The starting design was a 63-residue minibinder set against a bacterial integrase core domain. All the structures and outcomes described here were predicted by computation, and none was measured in an assay.

Starting binder: MVTPEEALEEYEKMESNSEESWRRIKRFARRIAREFKRQGKKEYARRFRHVANHFEKQLERLQ

Target: MPNEKWVTDITEFKCAEGKVYLSPIKDLFNNEIIAYDVARSPNFEQITRMLTQAVNRLAGEKPILHSDQGWQYQMVGYQEILKKYGIKQSMSRKGNCLDNGAMESFFGRLKTECYFGKRFETFEQLEKVIHEYIHYYNNERIQVKLKGLSPVEYRTQSLN

Computed backbone of the complex, before any changes:
């Protein structure tokens, strides 16, 4: 079912102005990126903006949100937000990447399908490409696991 | 006659890590979209056109 198990992680990109960080949440039901934030710094504010998007999708569900043991997921403020909305926190053991493989696969696809081999001058240029890719990924990019549907199409078909 | 399952499996195996691979995927997706249109499989034709359009856009951005 949708909104039962979510995963999150952060990846970085480079542009001429510096580093860029993407923090998404993926729903394991259909591999959909249900919330994300793009920022110049991987800080509490980035996580808060992401979580605000994610909780707005809930209509009473209490998902498990899984991450690695990154410092951002160990912050008291992060954990308090999860508790406030009834989201259960799960963290993988140090060095165990099996639970995070779905997000790493998404990051790999993003980087090879829109980022590889390009030079980005500004944060805004790279941010635009990331926004456009996530829209394509969710709404248009077909997946074998989803029987030839995009994540949004798969979720929509499952609700009918 | 290609089936949706065969086309999806071939797509999943294709490399996407170079300009040349983007060109191959674009050409493949366009060919598959035309074939599904001929078969009357409009939804699959549309889906592969979207794949082709994505890589066309990325190739244009390399210019």
């Amino acid at each position: 079912m949708p909104n039962e198990k979510w995963v999150t992680d952060i990846t970085e990109f480079k542009c001429a102005e510096g580093k860029v960080y993407l923090s998404p949440i993926k729903d394991l039901f259909n591999n959909e990126i249900i919330a994300y934030d793009v920022a110049r710094s991987p800080n509490f504010e980035q996580i808060t903006r992401m979580l605000t998007q994610a909780v707005n999708r809930l209509a009473g569900e209490k998902p498990i949100l899984h991450s690695d043991q990154g410092w951002q997921y160990q912050m008291v403020g992060y954990q308090e937000i999860l508790k406030k909305y009834g989201i259960k926190q799960s963290m993988s053991r140090k060095g165990n990447c099996l639970d995070n493989g779905a997000m790493e696969s998404f990051f790999g696809r993003l980087k090879t399908e829109c980022y590889f081999g390009k030079r980005f001058e500004t944060f805004e240029q790279l941010e635009k490409v990331i926004h456009e890719y996530i829209h394509y990924y969710n709404n248009e990019r077909i997946q074998v696991k989803l029987k030839g549907l995009s994540p949004v199409e798969y979720r929509t078909q499952s609700l009918n | 006659m290609v089936t949706p399952e065969e086309a999806l499996e071939e797509y999943e195996k294709m490399e996407s890590n170079s300009e040349e691979s983007w060109r191959r995927i674009k050409r493949f997706a366009r060919r598959i979209a035309r074939e599904f249109k001929r078969q009357g499989k409009k939804e699959y034709a549309r889906r592969f056109r979207h794949v082709a359009n994505h890589f066309e856009k990325q190739l244009e951005r390399l210019q």

Residues numbered above 100 belong to the target, and the rest to the binder. The binder's third helix supplied most of the interface, running from target E153 past Y133 and Y136 to K118. Its R47, F48 and V51 gathered around target I142, joined by L8 and Y11 from the first helix. S16, in a loop, and W22, in the second helix, hydrogen-bonded to target T112. This design was the first template, the best design so far from which each mutant was made.

## Mutant 1: E9F, R46H, Q58K

E9 had no steady target contact, R46 formed a salt bridge with E153, and Q58 lay against C114 and hydrogen-bonded to K118. With these edits in the sequence, predicted affinity was lower. The mutant could not be placed reliably on the target. A lysine beside K118 may have been repelled, although the other edits could also have contributed.

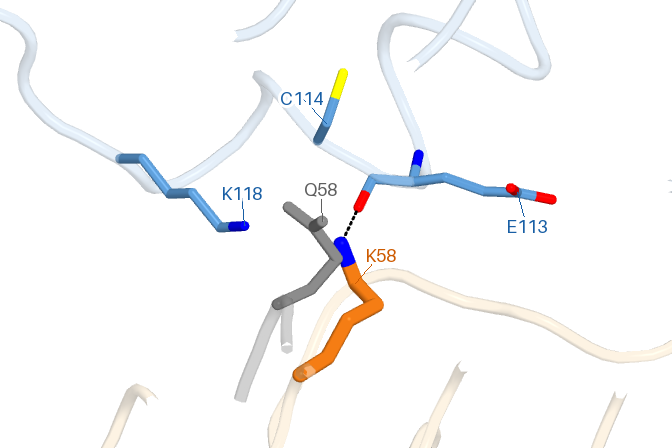
Q58K near target E113, C114 and K118, with the old side chain gray, the new one orange and target residues blue. These views use one predicted model apiece and draw its polar contacts as dashes; some don't hold up in repeat predictions, and the text doesn't count them.

## Mutant 2: F48I

F48, in the third helix, rested on target I142. For predicted binding, F48I was strongly beneficial, and this mutant became the template. I48 only grazed I142, while R47 gained a contact with L149. The branched side chain may have let its neighbours settle differently, but the contacts do not explain so large a gain.

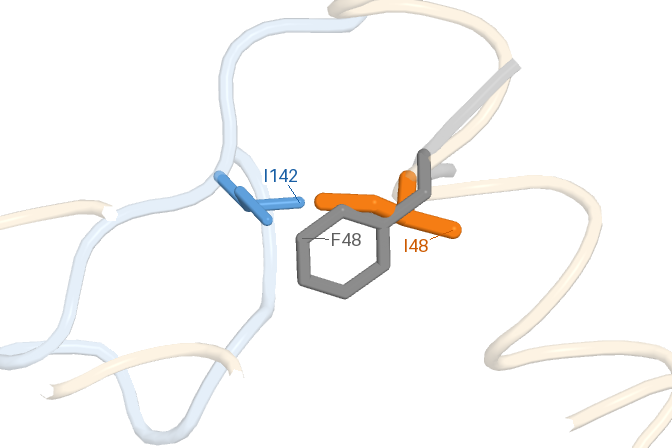
F48I beside target I142.

## Mutant 3: E12L, R46N, V51I

In the template, E12 touched V144, R46 paired with E153, and V51 sat against I142. Once these edits were introduced, the binder became a much weaker one in the prediction. No dependable binding arrangement emerged. Two charges had gone and position 51 had grown by a carbon, so the cause could have been electrostatic or steric.

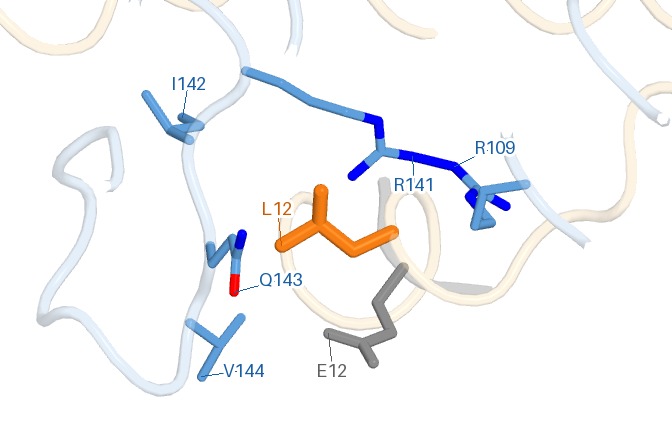
E12L near target R109, I142 and V144.

## Mutant 4: H50Y, V51L, R61Y, L62I

H50 lay against E140 and V51 against I142. Near the end of the same helix, R61 made a salt bridge with E132 close to the like-charged K118, which L62 touched. Introducing these edits sharply lowered computed affinity, and the mutant's position was uncertain. Losing the salt bridge or crowding I142 might have been responsible.

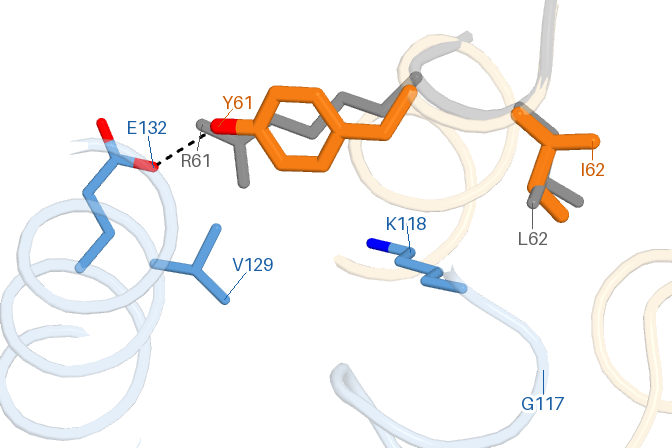
R61Y and L62I near target K118, V129 and E132.

## Mutant 5: H54Y

H54, midway along the third helix, hydrogen-bonded to the backbone of E113 and leaned on Y133 and Y136. H54Y seemed to diminish predicted affinity. Y54 kept these contacts, and E12 gained a backbone hydrogen bond with R109, but Q58 lost C114 and R61 moved away from K118. Accommodating tyrosine's projecting hydroxyl may have shifted the end of the helix unfavorably.

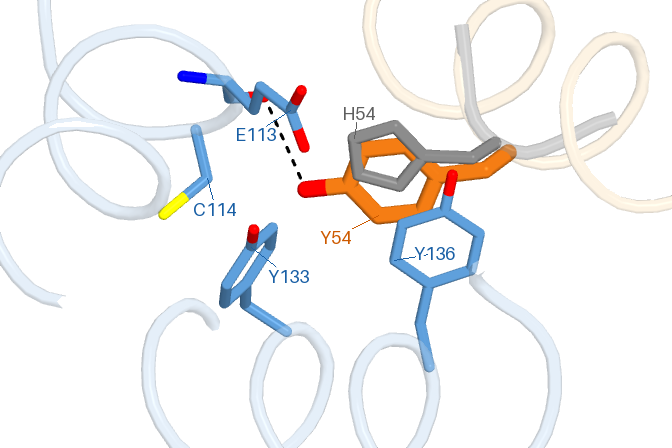
H54Y among target E113, C114, Y133 and Y136.

## Mutant 6: V51E, H54M, F55Y, K57H

V51 touched I142, H54 met E113 and the two target tyrosines, F55 rested on E113, and K57 paired with E132. With these edits in place, modelled affinity was far lower, and no convincing complex formed. Putting a charge against the nonpolar I142 was one plausible cost, and removing the ring at position 54 was another.

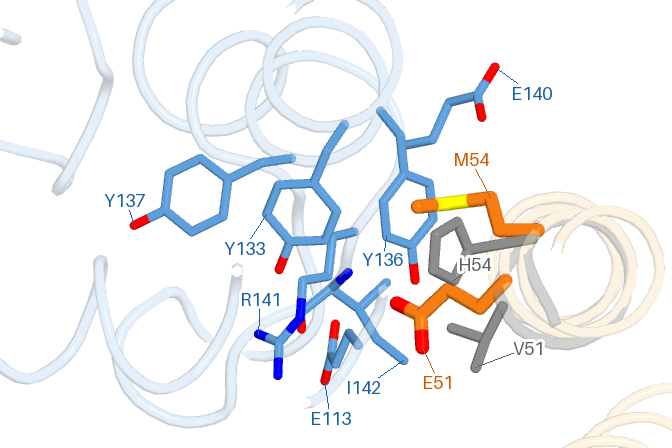
H54M and V51E, laid onto the template's pose, near target E113, Y133, Y136 and I142.

## Mutant 7: E12A, H54I, L62K

E12 contacted V144, H54 lay against Y133 and Y136 while bonding to E113, and L62 touched K118. For predicted binding, the combination was severely detrimental. Its placement was unresolved. Isoleucine offered the tyrosines no flat ring, and K62 could have repelled K118, though neither effect was isolated.

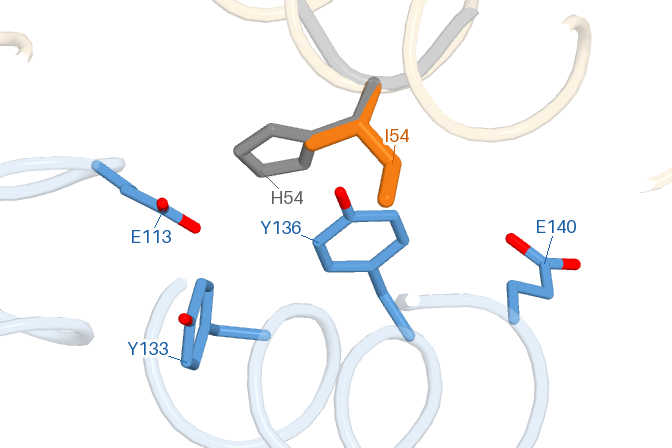
H54I, laid onto the template's pose, near target E113, Y133 and Y136.

## Mutant 8: Y11F, K57R, Q58R

Y11 rested on I142, K57 paired with E132, and Q58 contacted C114 and K118. These edits made the binder a much weaker one in the model, with no trustworthy pose. Y11F and K57R were chemically modest, whereas Q58R put a positive charge near K118. As in mutant 1, that charge was a suspect but was not tested alone.

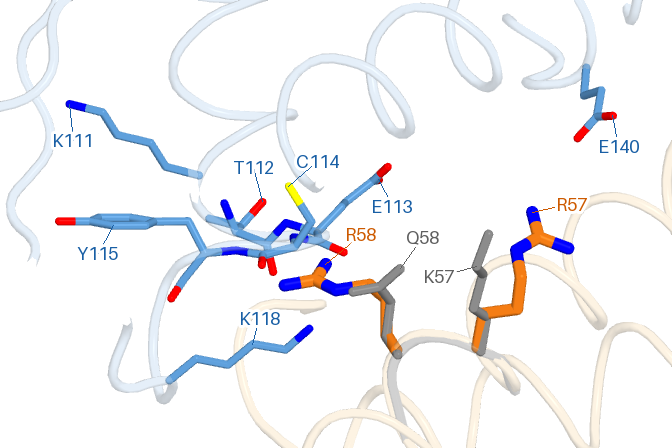
Q58R and K57R, laid onto the template's pose, near target E113, C114 and K118.

## Mutant 9: V51Q

V51 was part of the cluster around target I142. Introducing V51Q greatly lowered predicted affinity, and this edit alone left the binder without a reliable position. The site probably needed a compact, nonpolar side chain. That reading also fitted the earlier mutants carrying the larger isoleucine and leucine or the charged glutamate.

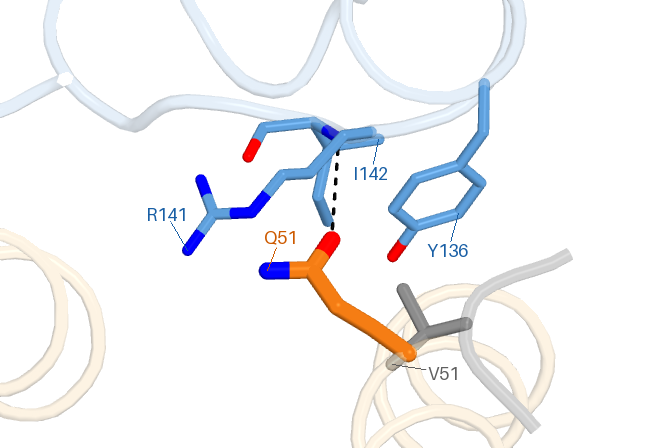
V51Q near target Y136, R141 and I142.

## Mutant 10: N17P

N17, in the loop after the first helix, touched T112. N17P seemed to diminish computed affinity greatly. P17 contacted F116 instead and Y11 gained a hydrogen bond to R141, but S16 lost its bond to T112. Proline restricts the backbone and lacks an amide hydrogen, so it may have bent the loop away from T112.

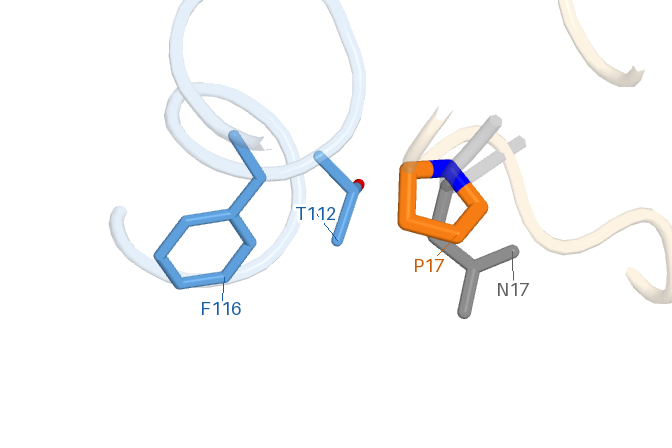
N17P near target T112 and F116.

## Mutant 11: W22F, V51S, H54S

W22 hydrogen-bonded to the T112 backbone and lay across E113, C114 and K118. V51 touched I142, and H54 met E113, Y133 and Y136. With these edits in the sequence, expected affinity was far lower, and no clear binding mode remained. Phenylalanine could not supply tryptophan's hydrogen bond, and the serines presumably left too little surface for packing.

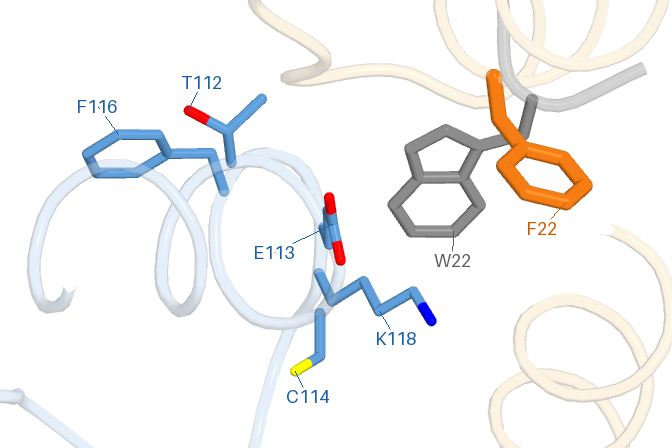
W22F near target T112, E113, C114 and K118.

## Mutant 12: E12D, I48Y, H50N, H54F

E12 touched V144, I48 grazed I142, H50 lay against E140, and H54 contacted E113, Y133 and Y136. For predicted binding, this set was strongly beneficial, and it became the template.

D12 and N50 kept their predecessors' partners, Y48 packed against I142, and F54 stayed on the tyrosines without the E113 hydrogen bond. L8 moved from I142 to V144 and K147, and Y11 bonded to the I142 backbone, while S16 lost its bond to T112 and W22 left C114. A reseated first helix and a less polar ring at 54 may both have helped. Y48 also showed that a large ring could be accommodated there, so size alone was an unlikely explanation for mutant 2.

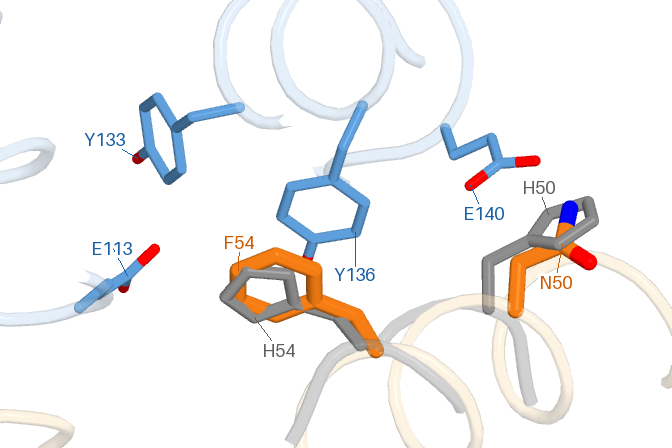
H54F and H50N near target E113, Y133, Y136 and E140.

## Mutant 13: N17S, R47F, N50R, R61Y

N17 touched T112 and N50 touched E140. R47 lay along I142 and L149 and paired with E153, while R61 paired with E132. Once these edits were made, the binder became a much weaker one by prediction and could not be positioned with confidence. Replacing both arginines with uncharged rings removed their salt bridges, a likely contributor.

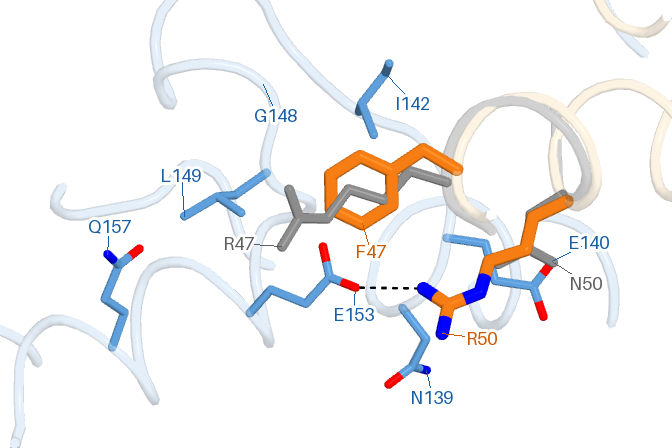
R47F and N50R near target E140, I142, L149 and E153.

## Mutant 14: D12E, Y48F, F54H

D12 touched V144, Y48 rested on I142, and F54 lay against Y133 and Y136. Restoring the starting residues here steeply lowered modelled affinity. E12 formed a salt bridge with R109, H54 regained its bond to E113, and F48 stayed on I142. However, L8 returned to I142 from V144 and K147, and Y11 lost its backbone bond. The restored polar contacts apparently did not compensate. N50, the only remaining difference from the start, could not sustain the gain alone.

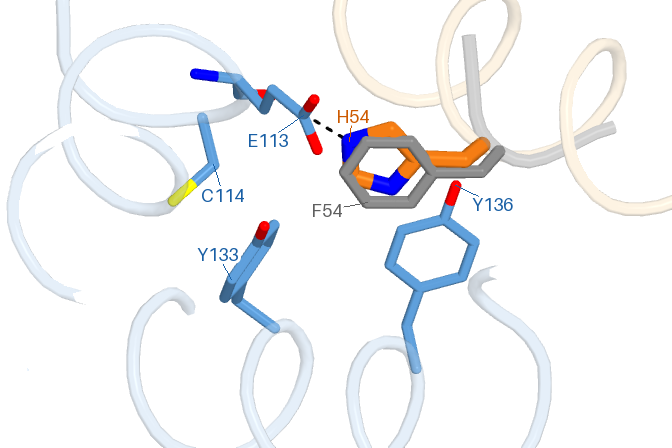
F54H among target E113, C114, Y133 and Y136.

## Mutant 15: R46V, F54W, Q58A

R46 paired with E153, F54 lay on the tyrosines, and Q58 hydrogen-bonded to K118. Together these edits seemed to enhance predicted affinity, and the mutant became the template.

V46 had no steady contact, and A58 only brushed E113. W54 bonded to the E113 backbone and touched C114, E132, Y133 and Y136. R61 gained V129 and a backbone hydrogen bond with K118, while W22 lost K118. Tryptophan may have combined a broad aromatic face with a well-placed hydrogen-bond donor, with alanine making room, but the credit could not be divided.

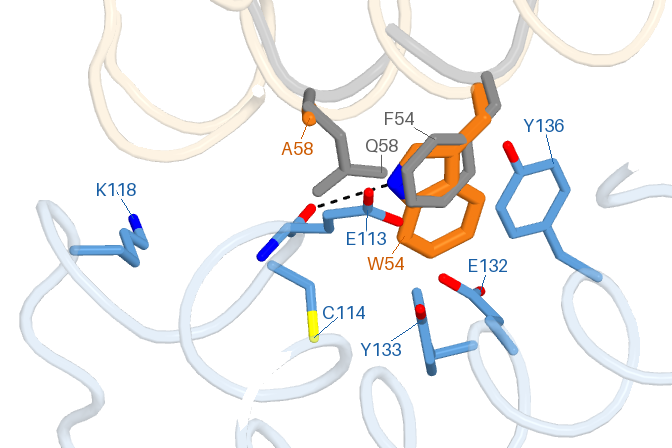
F54W and Q58A near target E113, C114, K118, Y133 and Y136.

## Mutant 16: N50K, V51M, K57N, A58N

N50 touched E140, V51 touched I142, K57 had no steady partner, and A58 brushed E113. With these edits present, computed affinity was far lower. K50 and M51 kept the same partners, N57 stayed free, and N58 hydrogen-bonded to the E113 backbone and K118. Y11 traded its I142 backbone bond for one to R141, and S16 shifted from R109 and E113 to T112. The longer methionine may have disturbed the cluster around I142, outweighing the new bonds.

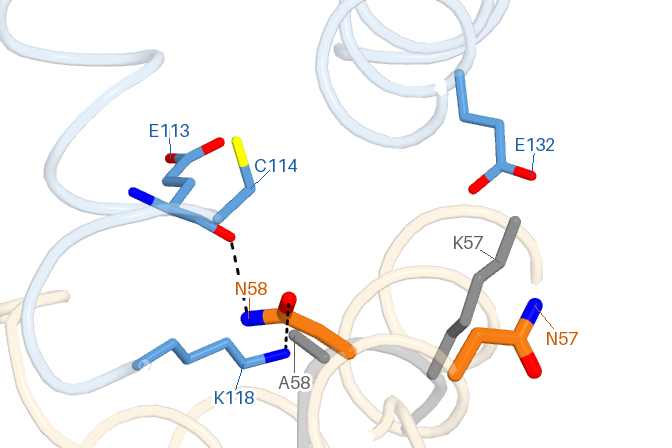
A58N and K57N near target E113, C114, K118 and E132.

## What the target wants

The best design was mutant 15, carrying E12D, R46V, F48Y, H50N, H54W and Q58A relative to the start. It was predicted to bind far better than the starting design, with a confidently modelled interface.

Final binder: MVTPEEALEEYDKMESNSEESWRRIKRFARRIAREFKRQGKKEYAVRYRNVANWFEKALERLQ

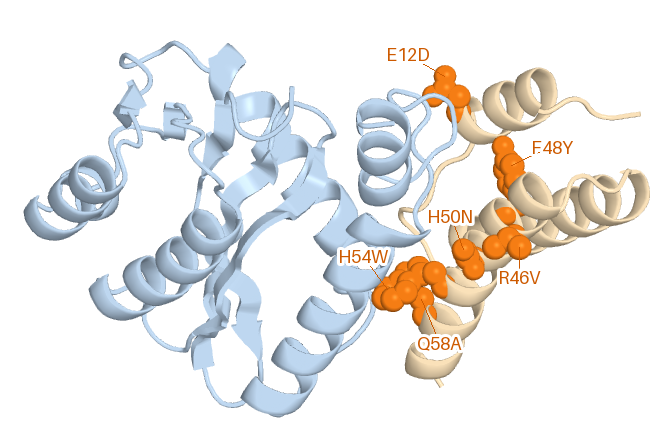
The final complex, with the target pale blue, the binder pale orange and side chains that differ from the start as orange spheres.

The predictions favored a close-fitting cluster around target I142, made of binder Y11, R47, Y48 and V51, with L8 and D12 against V144. Every mutant that replaced V51 fared much worse, whereas position 48 accommodated isoleucine or, alongside other edits, tyrosine. Against Y133 and Y136, the better designs carried phenylalanine or tryptophan at 54.

They also favored keeping W22 bonded to the T112 backbone and the arginines at 47 and 61 paired with E153 and E132, although these were only changed in combinations. The R46 salt bridge was dispensable, and alanine sufficed at 58. The clearest things to avoid were glutamine at 51, proline at 17 and tyrosine at 54, followed more tentatively by added positive charge near target K118.